Designing a minibinder for methylmalonyl-CoA epimerase

The target is methylmalonyl-CoA epimerase from a Candidatus Calescamantes bacterium. The site spans several strands and their bordering helices and loops, mixing nonpolar and charged side chains.

Target sequence: MTAGFLPFSEHIGVAVNNLEEAEKKFEEVLGVKPSGRHRVETEGLTASFIWIGSTRIELLEPFSNDSAVKSFLEKRGEGIHHIAVQVDDFDRKLEELKNKGYRIIGPRIGATGKRVFFIHPKDFLGILLEIVEKGYREKTFEE

The starting binder has 64 residues and two helices: MSDDDDDDEDRWLFQSILLPLMVDFYYAFRRRGGGGEEERRIRREYREARREVREWIRELRRER

Predicted complex (target, then binder):
Amino acid sequence: MTAGFLPFSEHIGVAVNNLEEAEKKFEEVLGVKPSGRHRVETEGLTASFIWIGSTRIELLEPFSNDSAVKSFLEKRGEGIHHIAVQVDDFDRKLEELKNKGYRIIGPRIGATGKRVFFIHPKDFLGILLEIVEKGYREKTFEE
Amino acid sequence: MSDDDDDDEDRWLFQSILLPLMVDFYYAFRRRGGGGEEERRIRREYREARREVREWIRELRRER
């Protein structure tokens, strides 16, 4: 099948008050277990990763009062912080959205060498949407 | 009047965008295993990301 023909969810970031409690909810409701945790010092948070099919859920718990996640939790409570979607034809999508008047932030080269841009939340239902360029292959399992 | 509100929105947007950029960076390096210069690369990436996001937000204000 032609992989990457359609946009697909890459990951969803979810702000949570307590990682252990959130991980238990995912296990109880969906039968999925976390695959690992990362301490993200620059953002003052610990991230826990849970896979639902090909979508990575990133549970984000702050450990610093300076964390953006801490601010998010104080203003909005637990919930989706951002959604990242991989698309075909990155350059065409970028220009198309600019021409339609969407406020675009980026593009920049992201951590995996793929380009990304964001749509301003006020232009996308109050949601921070991240658009990710497809790589040479859609999957990089093991190299 | 509401200049302070605009600055608060810009700060919130800045922090909101920086977060996924850095989480994705940490994820990418953990998945590949650590490197000897990992801390220096994280600091450089952090500085570059902060500079770029701040400029992008400034550009959005100019185009209102």

All structures and binding effects here are computed, and none has been checked by experiment. Each step makes swaps in the binder and is compared with the current lead, initially the starting design.

Step 1 makes L19Y/R30L/I42Q, and predicted affinity falls sharply. In the lead, binder L19 nestles among target L45, V69 and H81, while binder R30 hydrogen-bonds to target H38. Tyrosine may crowd the first spot, and leucine cannot make that bond, but the variant has no reliable placement to confirm either idea.

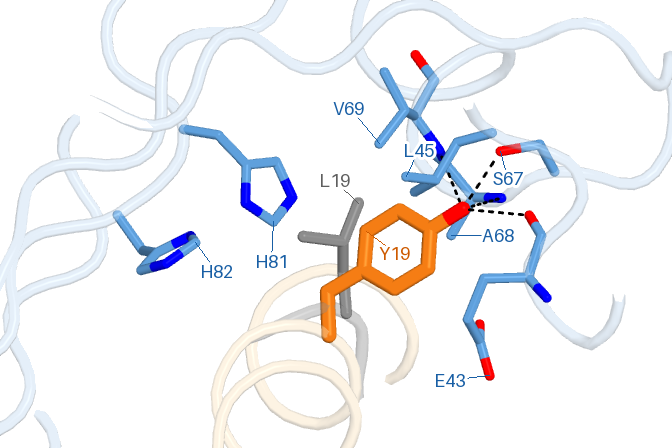
L19Y near target L45, V69 and H81, with the old side chain gray, the new one orange and the target's residues blue. The close-ups each come from a single predicted structure, whose polar contacts are dashed; only those that persist from model to model count as bonds in the text.

Step 2, W12E/A28E, is expected to give a stronger binder. In the first helix, position 12 trades contact with target P121 for a salt bridge to target K75. Binder E28 reaches target A111 and T112, which alanine only grazed. Either could help, and both carry forward in the new lead.

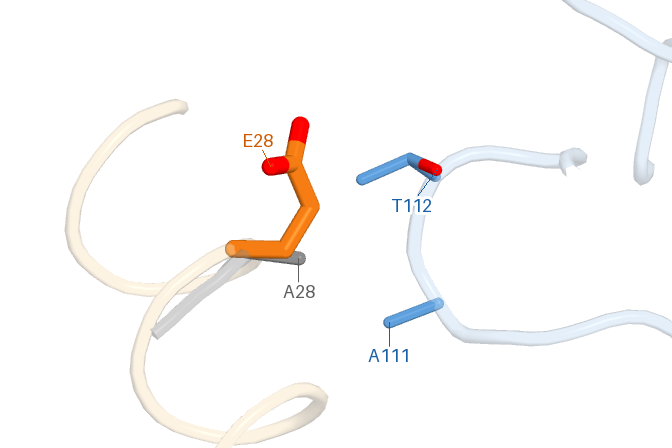
A28E beside target A111 and T112.

With L13N/M22Q/A49V in step 3, predicted affinity drops steeply, and the model cannot place the binder with confidence. Binder L13 had rested on target P121, and binder M22 on target T42 and E43. Polar amides may replace these nonpolar side chains poorly, though the valine near target R108 could also contribute.

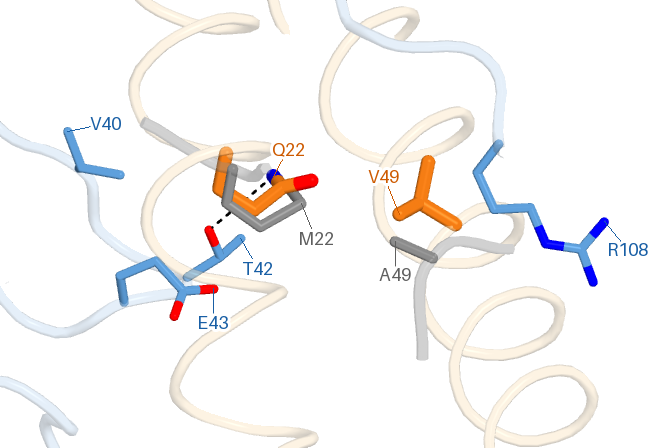
M22Q and A49V near target T42, E43 and R108.

Step 4 tries L19A/F29A/R44E and is expected to yield a weaker binder. Alanine at 19 only brushes target L45 and H81. Binder position 29 loses its contact with target F141, and position 44 its hydrogen bond to the backbone of target E142. These losses cannot be weighed separately.

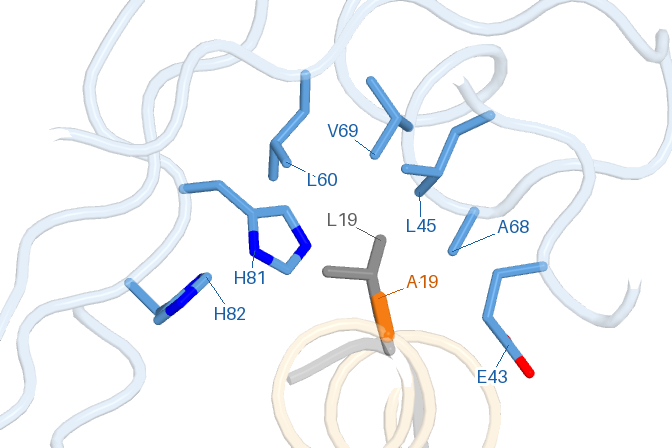
L19A near target L45, V69 and H81.

In step 5, L18M/E38A/W56S, predicted affinity rises. The second helix's W56 lay along target I105 through R108. Serine keeps the I105 contact and hydrogen-bonds to the backbone of target G106, so a small polar group may suit this loop. Binder positions 18 and 38 have little or no target contact before or after. All three swaps join the lead.

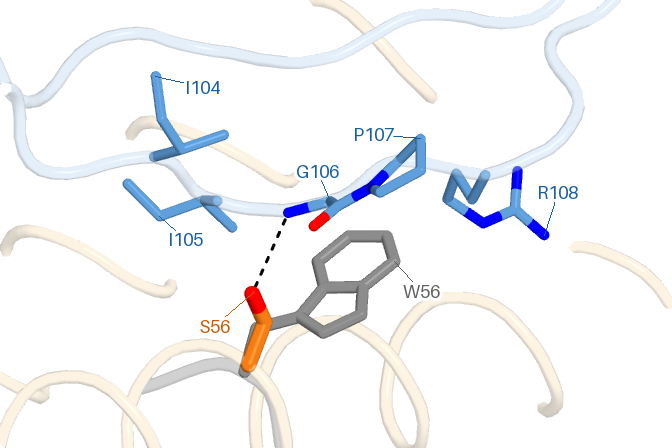
W56S beside target I105, G106, P107 and R108.

Step 6, S16K/Y46N/E48N, leaves predicted affinity about the same. Lysine at 16 gains contact with target H81 and L128 but brings positive charge near target R76, effects that may cancel. Asparagine at 46 meets target T42, as tyrosine did, and position 48 stays peripheral. The lead is unchanged.

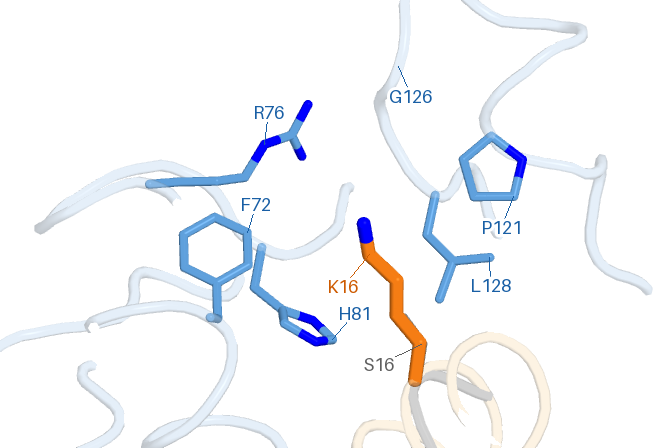
S16K near target R76, H81 and L128.

Step 7 introduces L19I/E52D/I57E, and the result is expected to be a much weaker binder. Yet isoleucine at 19 keeps leucine's partners, aspartate at 52 still forms a salt bridge with target R108, and position 57 still skims target I105. Binder R30 loses a hydrogen bond to the backbone of target R39, but the contacts do not explain so large a drop.

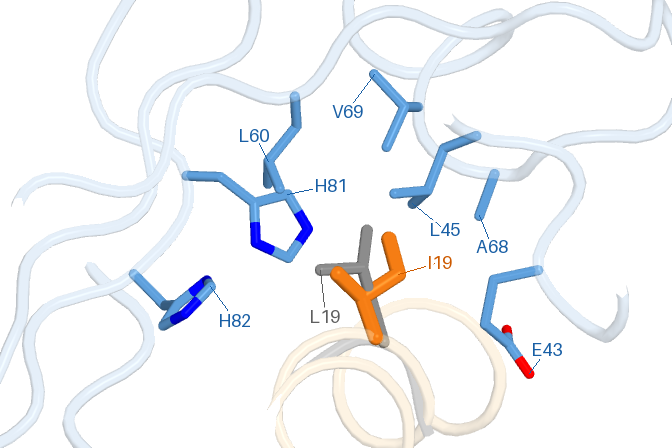
L19I among target L45, A68, V69 and H81.

For L13F/E52N/S56R in step 8, predicted affinity falls far, and no dependable binding arrangement emerges. Binder L13 had touched target I105 and H120. Neutralizing binder E52 rules out its salt bridge to target R108, while arginine at 56 adds bulk and positive charge near that same region, a plausible source of repulsion.

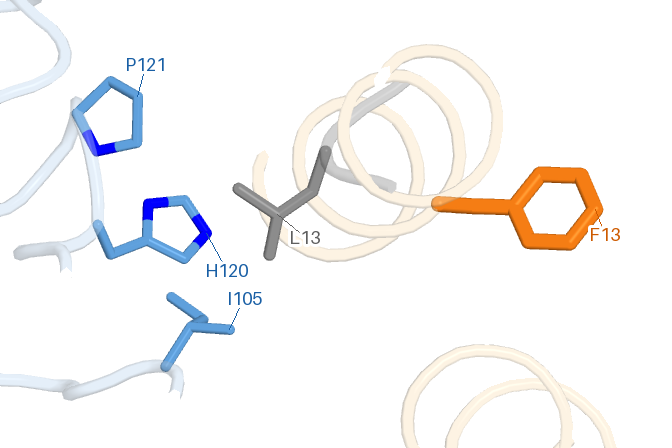
L13F laid onto the lead's pose near target I105, H120 and P121.

Step 9 makes L13F/P20G/E45Y, which is expected to be a weaker binder. Phenylalanine at 13 now fits against target I105, H120, P121 and their neighbors, so it need not prevent docking. Glycine at 20 gives up most of proline's contact with target H82, F118 and L128. Tyrosine at 45 replaces a salt bridge to target R108 with a hydrogen bond. These losses may outweigh the ring's added contact.

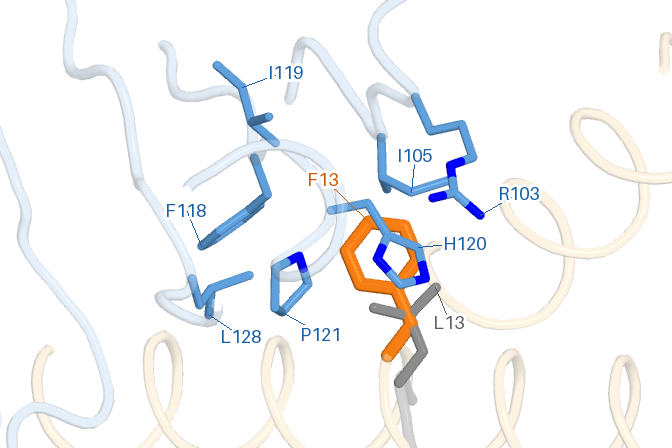
L13F near target I105, I119, H120, P121 and L128.

Step 10 is M22R/R32K, and predicted affinity declines sharply. Arginine at 22 adds a salt bridge to target E43 and a hydrogen bond to the backbone of target T42, while position 32 loses only a faint contact. However, binder V23 leaves target V40 and L45, and binder L21 leaves target R108. The new polar bonds may come at the cost of seating the helix well.

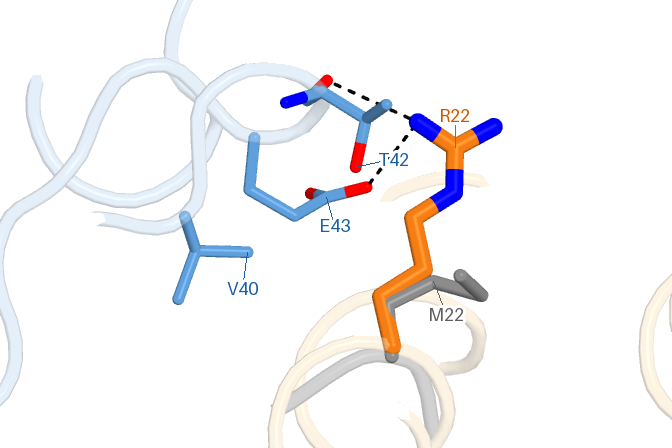
M22R beside target V40, T42 and E43.

Step 11, S16M/P20V/F25A, is expected to produce a stronger binder. Methionine at 16 settles against target H81 and L128, which serine hardly reached, without lysine's charge. Valine at 20 retains contact with target H82 and F118 and, unlike proline, can donate a helical backbone hydrogen bond. Alanine at 25 gives up most contact with target G110 and A111, though binder F29 now meets A111. This becomes the current lead.

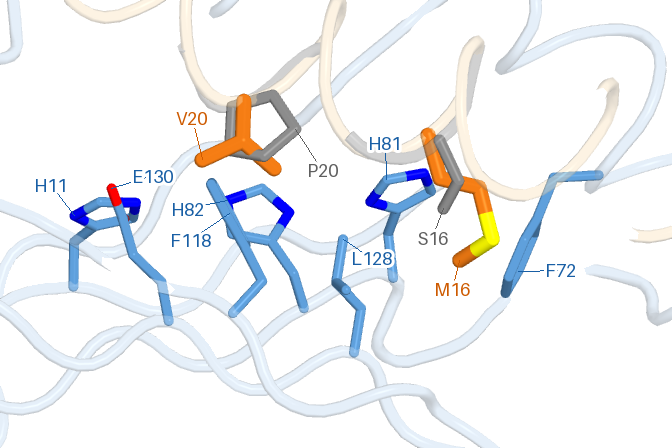
P20V and S16M near target H81, H82, F118 and L128.

After E28A/L60F in step 12, predicted affinity falls. Alanine at 28 again only grazes target A111 and T112, which agrees with step 2 in suggesting a role for glutamate. But phenylalanine at 60 also loses leucine's contact with target I105, keeping only target R103, so the cause remains open.

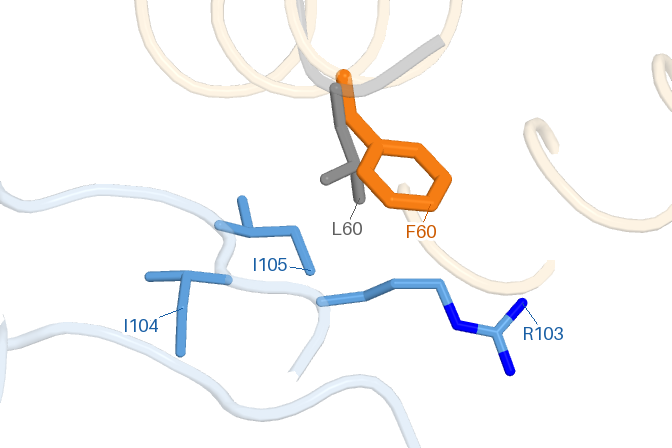
L60F beside target R103 and I105.

Step 13 brings I17R/F29M, expected to be a far weaker binder, and its placement is uncertain. Binder I17 had occupied the nonpolar patch of target I105, F118 and L128, where burying a charge would probably be costly. Replacing binder F29, which touched target A111, may matter too.

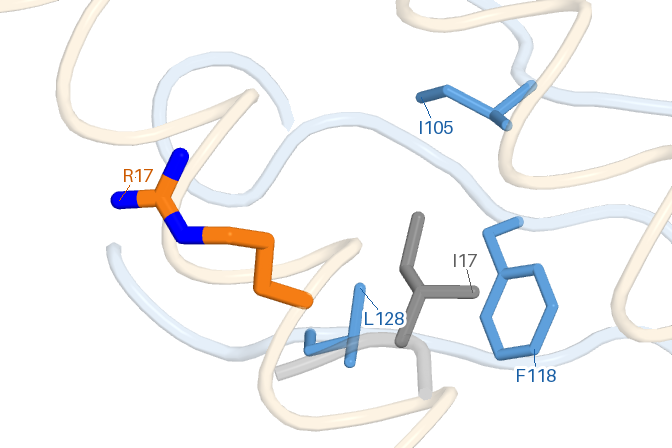
I17R laid onto the lead's pose near target I105, F118 and L128.

With L19A/Y27R in step 14, predicted affinity holds roughly steady, and the lead stays. Alanine at 19 loses most contact with target L45, V69 and H81. Arginine at 27 keeps tyrosine's contact with target F49, leaves target H38 and approaches the like-charged target R56. The contacts do not explain this tolerance.

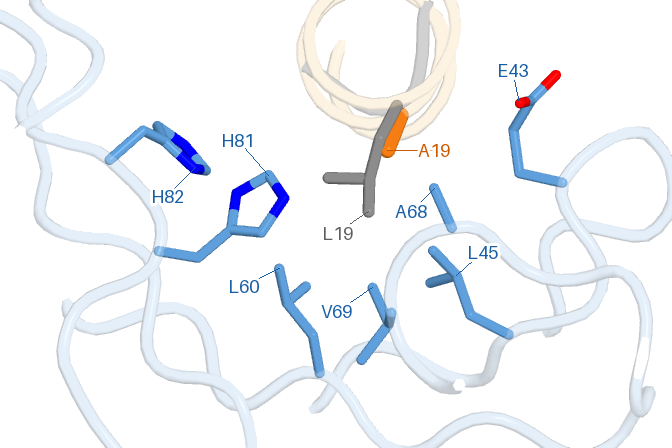
L19A near target E43, L45, V69 and H81.

Step 15, M16N/L19A, also changes predicted affinity little and is not kept. Asparagine at 16 loses target L128 but hydrogen-bonds to target H81, perhaps compensating. Alanine at 19 again makes only light contact. Its tolerance here suggests that the other swaps mattered in step 4, although the lead has since changed.

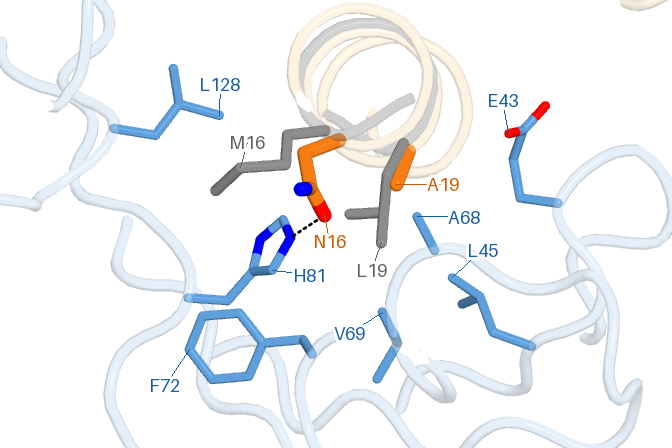
L19A and M16N near target L45, V69, H81 and L128.

Step 16 makes E9Q/L21F/F29V, and the variant is expected to be a weaker binder. Glutamine at 9 turns a salt bridge with target K122 into a hydrogen bond, and valine at 29 no longer reaches target A111. Phenylalanine at 21 adds target V116 to leucine's partners, R108 and F118, apparently without making up the difference.

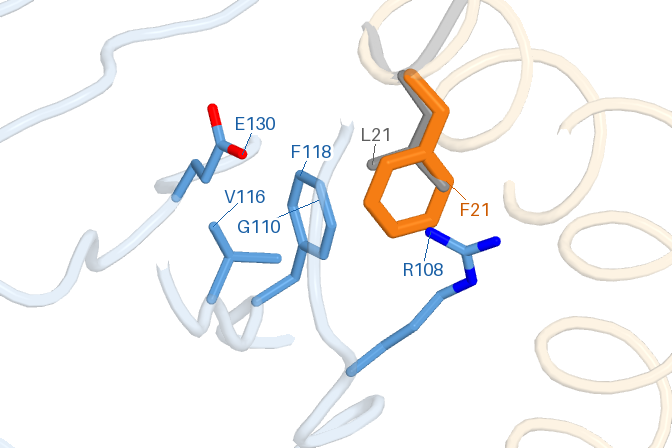
L21F near target R108, V116 and F118.

The best design is the lead from step 11, carrying W12E/S16M/L18M/P20V/F25A/A28E/E38A/W56S. Its interface is confidently modeled, and it is expected to be a much stronger binder than the start.

Final sequence: MSDDDDDDEDRELFQMIMLVLMVDAYYEFRRRGGGGEAERRIRREYREARREVRESIRELRRER

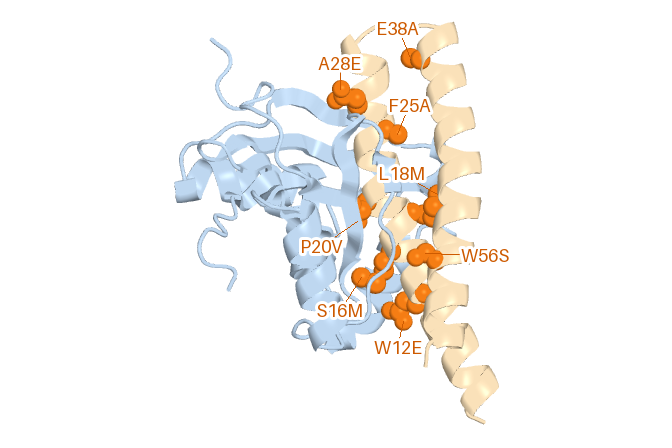
The final complex, with the target pale blue, the binder pale orange and side chains that differ from the start as orange spheres.

Because swaps come in groups, the lessons are inferences. The predictions favor a first helix that lays nonpolar side chains at 13, 17, 20 and 21 across the target surface around I105, F118 and L128. Binder position 16 suits methionine, or asparagine bonding to target H81. Position 19 accepts leucine and can tolerate alanine. Further along, the lead keeps methionine at 22, valine at 23 and aromatic rings at 26, 27 and 29.

Around this core, the predictions favor acidic binder residues facing basic target ones: 9 with K122, 12 with K75, 24 with R56, and 45 and 52 with R108. Glutamate at binder position 28, serine at 56 and leucine at 60 suit the target's loops. They argue for avoiding arginine at binder positions 17, 22 and 56, tyrosine or isoleucine at 19, glycine at 20, and loss of the acidic partners for target R108 and K122.